Researcher: The target is a Phage-Barnase-EndoU-ColicinE5/D-RelE like nuclease 3 domain-containing protein from Campylobacterales, possibly just one domain of it. The site is mostly helical, with strands and a loop at its edge. The binder is a 68-residue minibinder.

Target sequence: MVNVQVNVYYRIGSQLNNGASMEELTKEEICIFVEKSITDRQYNDELLFLLPSKTIQRVKETLYFDLNSYQGVISSHSVRHVKKRHPDDLLYICEILEIIQKFSKVQKSITKDQKTGATLVSLEFYKKYDNETVKLVKLKVHREKRLELKTIFIKD

Starting binder: NRFERVLRRLEEFARERVEAYKRTGDPRALRPVMFFIPIQLEDYGKKDPRRREAIEAVRRRFLAAVRQ

Folding the sequences together gives this model.
């Protein structure tokens, strides 16, 4: 019988306040954040990460939108939203960095918040897989240079 | 079909995580699989014994692959 030992290391908050070189956020770290957000409803935090340089480059080339100085954000709230609305797709939160680097299409979406009337800008990343399955990641753009996960799901 | 797609993706995820574990020696690579399999059992296996068995087969292959 295999006894799987789990050692949890995670980065929470700013991911190093002084801006020291933070290596790429790993799939493991994202998944652990997802696990904690789902298993403990009192766990309310944000996973901050540096946007990959390829993401910044490709979004600038495609949409003329400069993501330099933006931080990626995955909040416990957004994780729980995905679990509630798209539980089959929860595991794809772990793939967010791959999706936003290797997308086949990115577009800007402009909507209006029904509660406040404020204009909401989002970036939608589509990554194709075989059999024409598309993973959609929708990231909300904030005034404070945050690109926050809003939702993720497989589009038929 | 959605379940077949979910099952295939779960298996691919598990296989990739075993490969990462074998490459790095880091058991943290395996933890996400141990977390997501029970979620899929709850979502699909509760109502449908064939779907339950299919997900449990993924779990068994994952554990066997870890031991190789």
């Amino acid at each position: 019988m295999v006894n799987v030992q789990v050692n949890v290391y995670y980065r929470i908050g700013s991911q190093l306040n002084n801006g020291a070189s933070m290596e790429e956020l790993t799939k493991e770290e994202i998944c652990i954040f997802v696990e904690k957000s789902i298993t403990d409803r009192q766990y309310n935090d944000e996973l901050l990460f540096l946007l990959p340089s390829k993401t910044i480059q490709r979004v600038k080339e495609t949409l003329y939108f400069d993501l330099n100085s933006y931080q990626g954000v995955i909040s416990s709230h957004s994780v729980r939203h995905v679990k509630k609305r798209h539980p089959d797709d929860l595991l794809y939160i772990c793939e967010i960095l791959e999706i936003i680097q290797k997308f086949s299409k990115v577009q800007k979406s402009i909507t209006k918040d029904q509660k406040t009337g404020a204009t909401l800008v989002s970036l939608e990343f589509y990554k194709k897989y075989d059999n024409e399955t598309v993973k959609l990641v929708k990231l909300k753009v904030h005034r404070e240079k945050r690109l926050e996960l809003k939702t993720i799901f497989i589009k038929d | 079909n959605r379940f077949e797609r979910v099952l295939r993706r779960l298996e691919e995820f598990a296989r990739e995580r075993v490969e990462a574990y074998k490459r790095t020696g880091d058991p943290r690579a395996l933890r996400p699989v141990m977390f997501f399999i029970p979620i899929q059992l709850e979502d699909y296996g509760k109502k449908d014994p064939r779907r339950r068995e299919a997900i449990e087969a993924v779990r068994r292959r994952f554990l066997a692959a870890v031991r190789q």

Modeller: All structures and binding effects here are model predictions, with no assay behind them. The binder's first two helices cover a hydrophobic patch around target Cys31, Leu90 and Leu91, bordered by the acidic Glu28, Glu35 and Asp88. Each trial makes substitutions in the best binder so far, the parent sequence.

Researcher: The first trial changes phenylalanine 13 to tyrosine and phenylalanine 35 to alanine. True or false: variant and parent bind about equally?

Modeller: False; predicted binding is far worse, with no reliable placement. In the parent, Phe13 on the first helix touches target Leu91, and Phe35 on the second touches target Glu35 and Ile38. Either the added hydroxyl or the lost ring could be responsible.

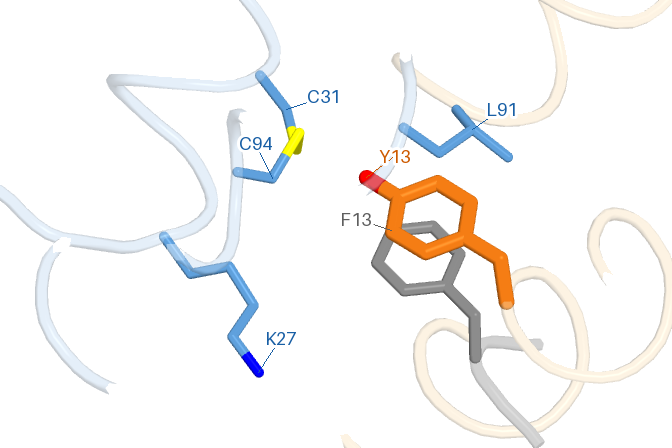
Phenylalanine 13 to tyrosine near target Cys31 and Leu91, with the old side chain gray, the new one orange and target residues blue. Each close-up shows one of several predicted models, with close polar atoms joined by dashes; the discussion ignores those that don't recur across predictions.

Researcher: Would arginine 17 to glutamate be preferred for engaging the target?

Modeller: No, the parent is predicted to bind far better, and the variant's position is uncertain. Arg17, on the first helix, forms a salt bridge with target Glu28. Glutamate probably turns that attraction into repulsion.

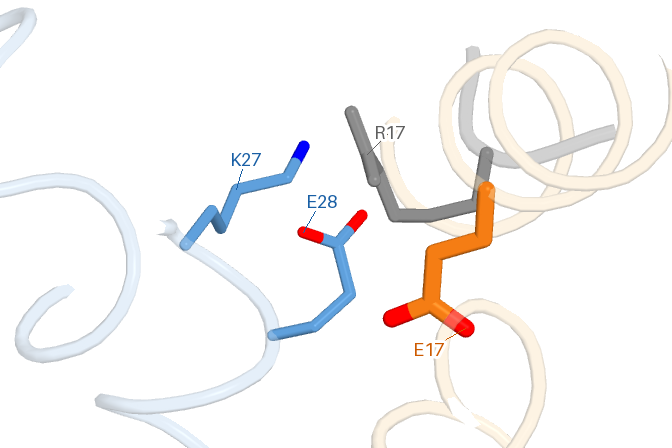
Arginine 17 to glutamate beside target Lys27 and Glu28.

Researcher: Explain what aspartate 43 to arginine does.

Modeller: It greatly enhances predicted binding. Asp43, on the second helix, puts a negative charge beside target Asp88. Arginine replaces that likely repulsion with a salt bridge and also rests against target Pro87. This becomes the parent sequence.

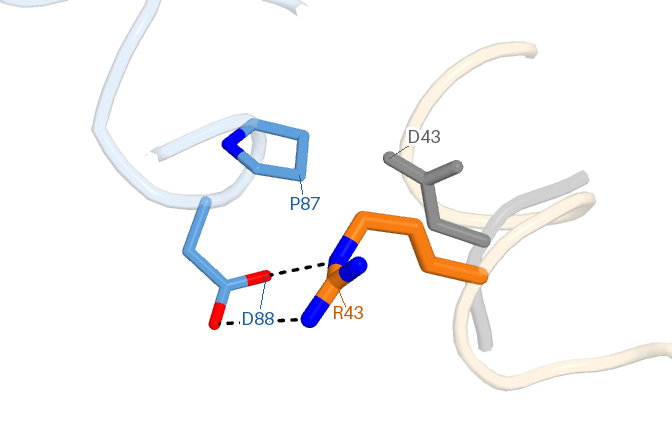
Aspartate 43 to arginine beside target Pro87 and Asp88.

Researcher: Is valine 6 to threonine with proline 32 to leucine worthwhile?

Modeller: Probably; a gain is predicted, and both carry forward. On the first helix, Thr6 only grazes target Asp88, which valine lay against. On the second, Leu32 extends proline's contact with target Cys31 to Ile32 and Glu35. Binder Arg2 also gains bonds to target Asp89 and the Ile154 backbone. Broader packing may help, but neither substitution is tested alone.

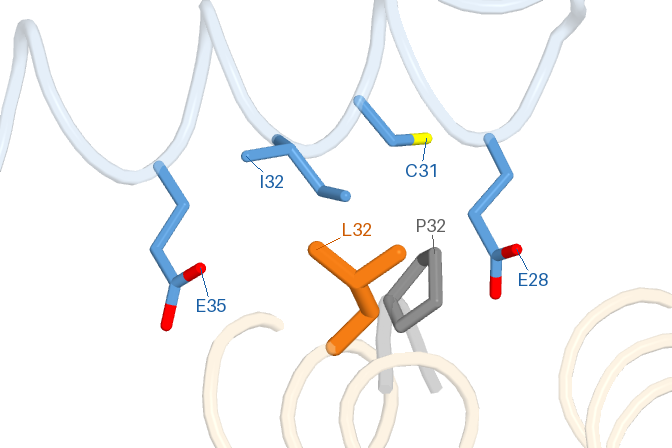
Proline 32 to leucine near target Cys31, Ile32 and Glu35.

Researcher: Does phenylalanine 13 to isoleucine with phenylalanine 36 to methionine bind about as well as the parent?

Modeller: No, far worse in the prediction, which finds no dependable pose. Both rings lie against target Cys31 and Leu91, and Phe36, on the second helix, also reaches target Leu90 and Cys94. The replacements are hydrophobic, so shape probably matters too.

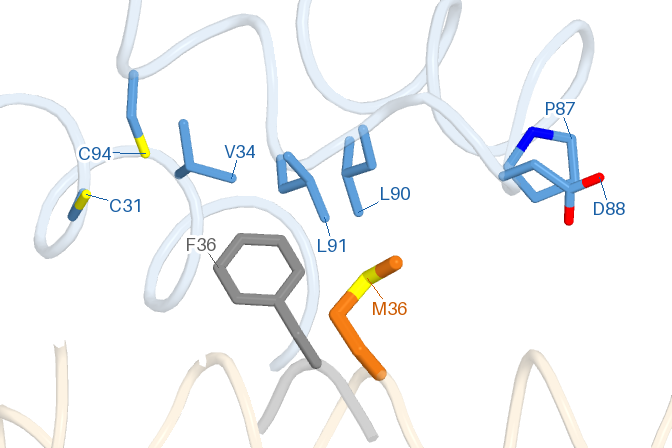
Phenylalanine 36 to methionine near target Cys31, Leu90, Leu91 and Cys94.

Researcher: Would you prefer leucine 32 to lysine with phenylalanine 36 to alanine?

Modeller: No, predicted binding is far weaker, without a convincing placement. Both parent residues cover the patch around target Cys31. Lysine brings a charge to it and alanine probably leaves a hollow; either could hurt.

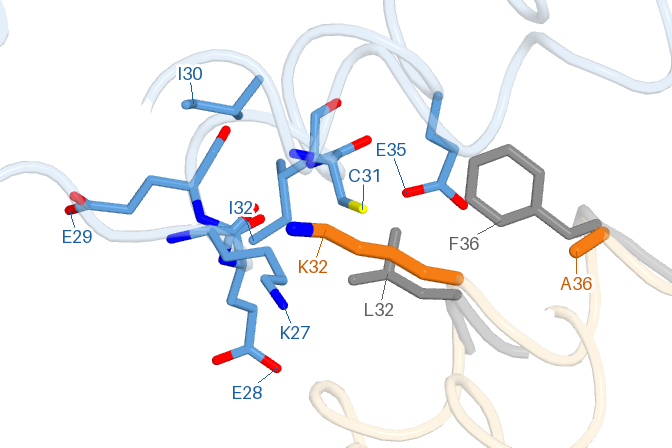
Leucine 32 to lysine and phenylalanine 36 to alanine, overlaid on the parent's pose near target Cys31, Ile32 and Glu35.

Researcher: What do arginine 17 to phenylalanine and alanine 29 to phenylalanine do?

Modeller: They leave predicted binding about unchanged, so the parent stays. Phe17 trades the salt bridge with target Glu28 for packing against Glu28 and Cys31. Phe29, on the second helix, rests on target Glu28 where alanine made a backbone hydrogen bond. New packing may offset the lost polar bonds.

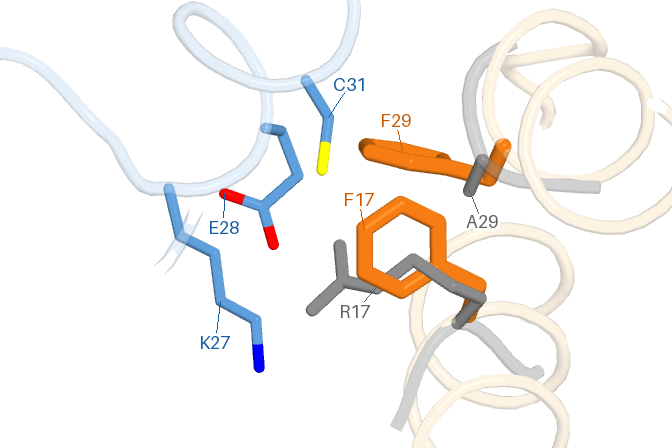
Arginine 17 to phenylalanine and alanine 29 to phenylalanine near target Glu28 and Cys31.

Researcher: Is isoleucine 39 to aspartate worth making?

Modeller: Probably not; binding is predicted to fall steeply. Ile39, on the second helix, sits against target Lys83 and Pro87. Aspartate loses the proline and hardly reaches the lysine, suggesting that nonpolar bulk serves better here than an opposite charge.

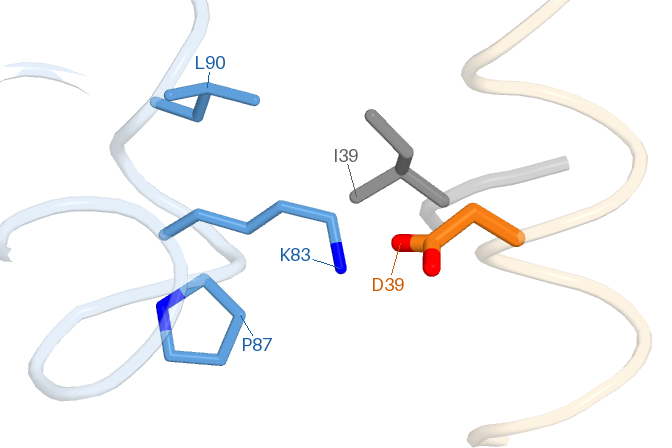
Isoleucine 39 to aspartate near target Lys83, Pro87 and Leu90.

Researcher: True or false: glutamate 16 to aspartate with arginine 43 to leucine matches the parent?

Modeller: False; it is predicted to bind worse. Asp16, on the first helix, keeps the salt bridge to target Lys27. Leu43 touches target Pro87 and Asp88 but cannot pair with the acid's charge. That is a plausible cause, though the substitutions come together.

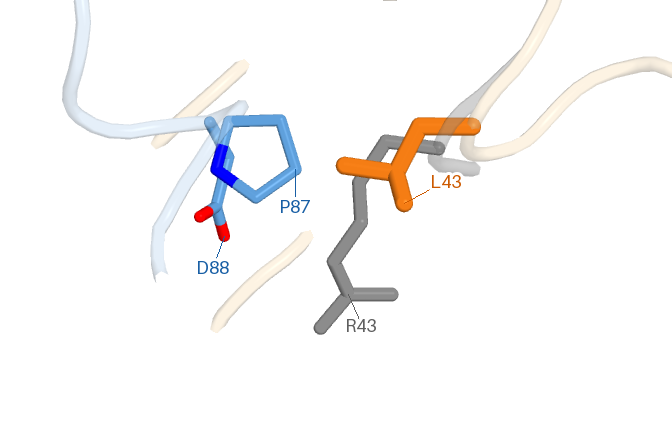
Arginine 43 to leucine beside target Pro87 and Asp88.

Researcher: Would arginine 9 to phenylalanine with phenylalanine 36 to tyrosine be preferred?

Modeller: No, the parent is far ahead in predicted binding. On the first helix, Phe9 packs against target Leu91, Tyr92 and Glu95 but gives up arginine's salt bridge to Glu95. Tyr36 exchanges target Cys94 for Val34 and brings a hydroxyl into hydrophobic surroundings. Both may contribute.

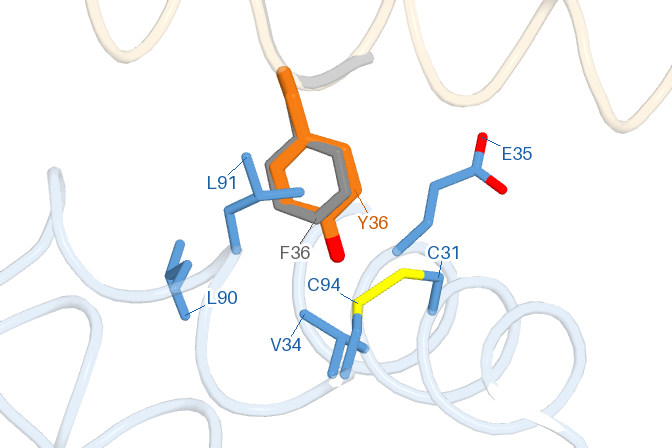
Phenylalanine 36 to tyrosine among target Cys31, Val34, Leu90, Leu91 and Cys94.

Researcher: Explain the effect of arginine 5 to leucine with phenylalanine 36 to tyrosine.

Modeller: It severely impairs predicted binding. Arg5, on the first helix, hydrogen-bonds to target Thr133 and pairs with Asp156, whereas leucine merely brushes that edge. Tyr36 bonds to the target's Asp88 backbone but loses Cys31 and Cys94. Tyrosine now appears in two poor variants, though never alone.

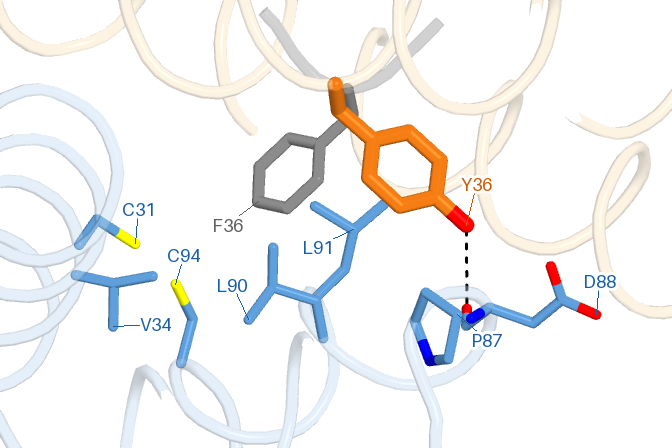
Phenylalanine 36 to tyrosine near target Asp88, Leu90 and Leu91.

Researcher: Is arginine 9 to asparagine with phenylalanine 13 to arginine worth it?

Modeller: Probably not; a large loss is predicted, with no trustworthy pose. Asparagine cannot reproduce the salt bridge to target Glu95, and Arg13 puts a charge where a ring covered target Cys31 and Leu91. Either could explain it.

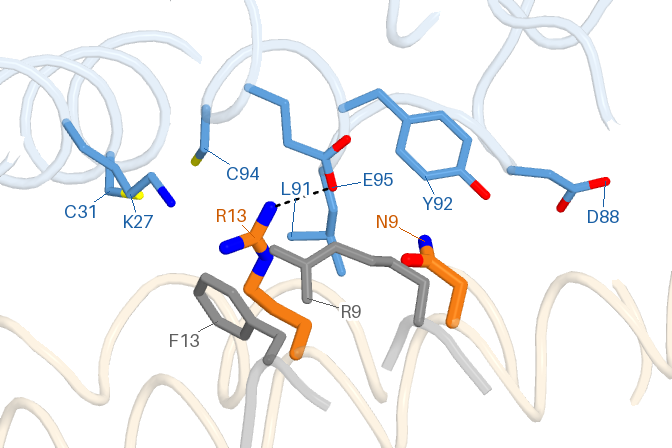
Arginine 9 to asparagine and phenylalanine 13 to arginine near target Cys31, Leu91, Tyr92 and Glu95.

Researcher: Does glutamate 16 to tryptophan with phenylalanine 35 to methionine bind about as well as the parent?

Modeller: No, predicted binding is worse. Trp16 replaces the salt bridge to target Lys27 with packing against Lys27 and Cys31. Met35 keeps the ring's neighbours, target Glu35, Ile38, Thr39 and Leu90, but may fit them less snugly. The contacts do not single out a cause.

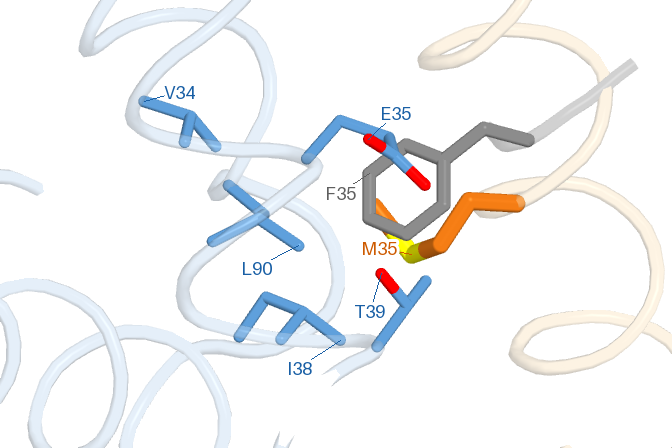
Phenylalanine 35 to methionine near target Glu35, Ile38, Thr39 and Leu90.

Researcher: Would phenylalanine 13 to serine with arginine 28 to leucine be preferred?

Modeller: No, it is predicted to bind far worse and cannot be placed reliably. Small, polar serine probably uncovers target Cys31 and Leu91. Arg28, on the second helix, leans on target Ile32 in the parent, and leucine's share of the loss is unclear.

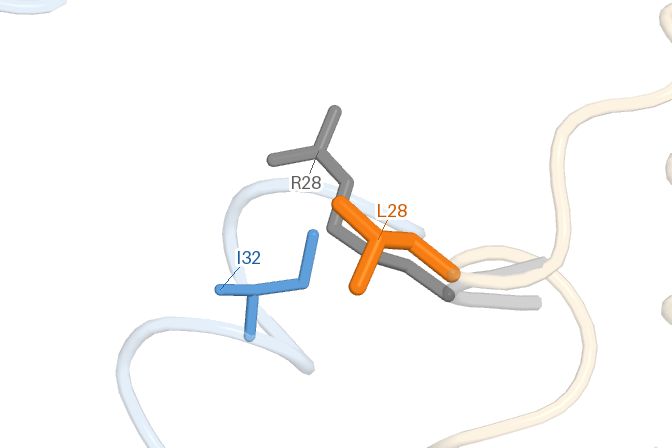
Arginine 28 to leucine, overlaid on the parent's pose beside target Ile32.

Researcher: What does phenylalanine 36 to methionine do alone?

Modeller: It sharply impairs predicted binding. Methionine retains target Leu90 but loses Cys31, Leu91 and Cys94, and contacts made by binder Arg2 and Arg5 also drop away. A flexible chain apparently cannot fill this patch as the flat ring does.

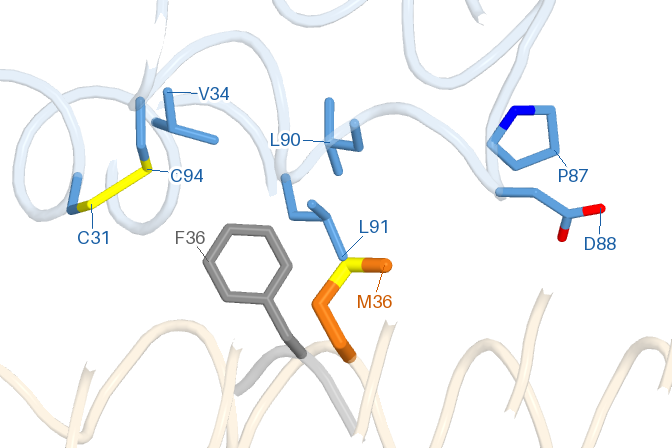
Phenylalanine 36 to methionine near target Cys31, Leu90, Leu91 and Cys94.

Researcher: Is glutamine 40 to leucine with arginine 43 to glutamine worthwhile?

Modeller: Probably not; binding is predicted to fall. On the second helix, Leu40 still touches target Asp88 but loses the hydrogen bond to its backbone. Gln43 hydrogen-bonds to that aspartate in place of the salt bridge. As with leucine at 43, losing the charge may matter, but it is not isolated.

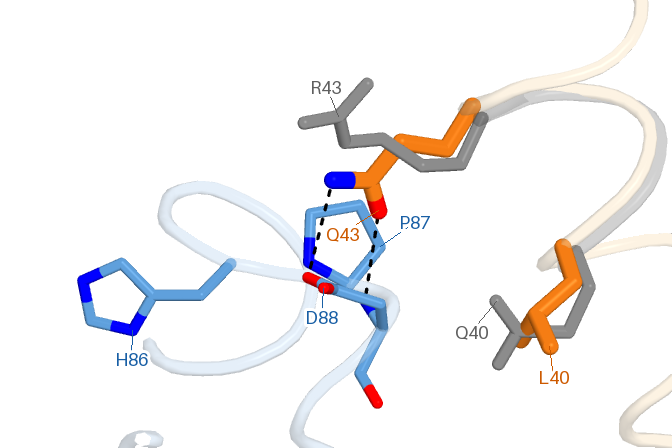
Glutamine 40 to leucine and arginine 43 to glutamine near target Pro87 and Asp88.

Researcher: True or false: arginine 8 to glutamine with arginine 52 to alanine binds about as well as the parent?

Modeller: False; it is predicted to bind better and becomes the parent sequence. Position 8, on the first helix, loses its salt bridge to target Asp130, and position 52, on the third, has no lasting target contact either way. Binder Arg5 gains packing against target Tyr129, while binder Glu16 loses target Lys27 and binder Phe36 loses target Cys94. These contacts do not explain the gain.

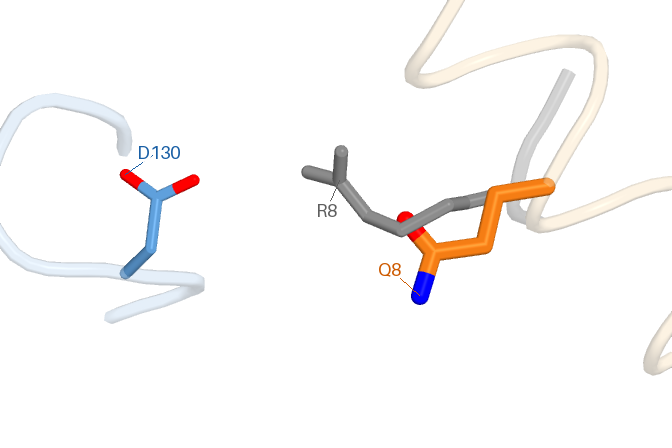
Arginine 8 to glutamine near target Asp130.

Researcher: Would arginine 2 to glutamate be preferred?

Modeller: No, the parent is predicted to bind far better, and the variant has no clear pose. Arg2, at the start of the first helix, pairs with target Asp88 and Asp89 and bonds to the Ile154 backbone. Glutamate is probably repelled by this acidic cluster.

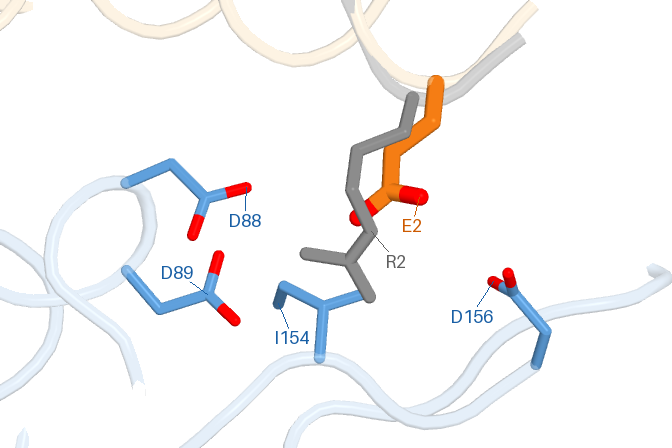
Arginine 2 to glutamate, overlaid on the parent's pose near target Asp88, Asp89, Ile154 and Asp156.

Researcher: Explain the effect of threonine 6 to arginine with phenylalanine 35 to tyrosine.

Modeller: It greatly impairs predicted binding. Arg6 presses against target Asp88 without forming a salt bridge. Tyr35 hydrogen-bonds to target Lys83 but loses Glu35 and Leu90. The binder shifts, and its Arg2 loses bonds to target Asp88 and Ile154. Either larger side chain might cause the displacement.

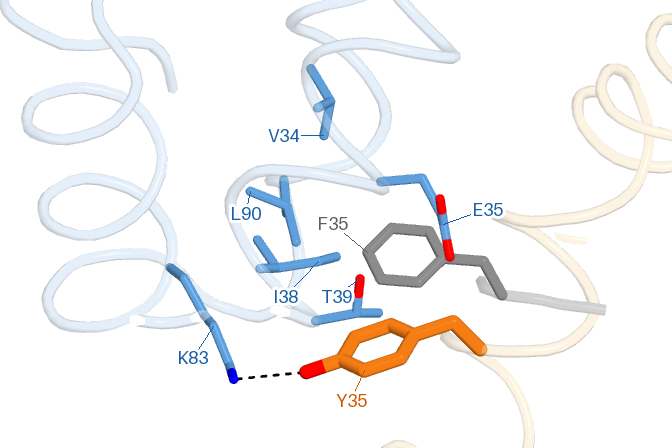
Phenylalanine 35 to tyrosine near target Glu35, Ile38, Lys83 and Leu90.

Researcher: Which design is best overall?

Modeller: The one combining valine 6 to threonine, arginine 8 to glutamine, proline 32 to leucine, aspartate 43 to arginine and arginine 52 to alanine. It is predicted to bind far better than the start, with a confidently modelled interface.

Final binder: NRFERTLQRLEEFARERVEAYKRTGDPRALRLVMFFIPIQLERYGKKDPRRAEAIEAVRRRFLAAVRQ

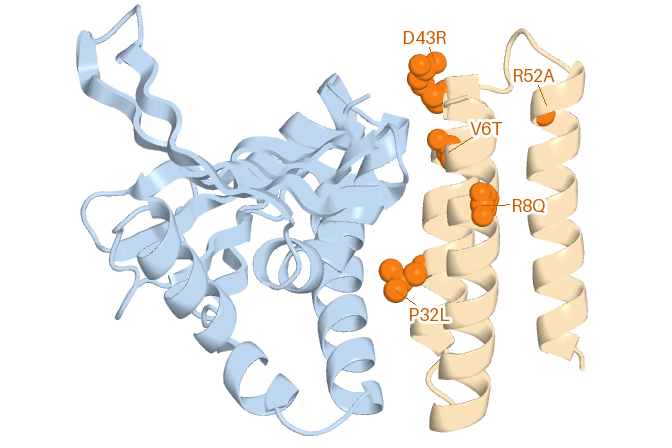
The final complex, with the target pale blue, the binder pale orange and side chains that differ from the start as orange spheres.

Researcher: What does this target want from a binder?

Modeller: The predictions favor a hydrophobic centre with a largely positive rim. In the centre, they favor binder Phe36 against target Cys31, Leu90 and Leu91, and binder Ile39 against target Lys83 and Pro87. Binder Phe13, Leu32 and Phe35 extend that surface, though their evidence comes from paired substitutions.

At the rim, they favor arginine at binder positions 2 and 43, near target Asp88, although the final model shows Arg43 only packing there. Binder Arg5, Arg9, Arg17 and Arg31 pair with target Asp156, Glu95, Glu28 and Glu35 respectively. Not every salt bridge is needed: those at binder positions 8 and 17 can go in paired substitutions without a predicted loss.

The predictions disfavor acidic side chains at binder positions 2, 17, 39 and 43, and methionine at 36. Every variant that shrinks, replaces or adds a hydroxyl to one of the central phenylalanine rings is predicted to bind worse.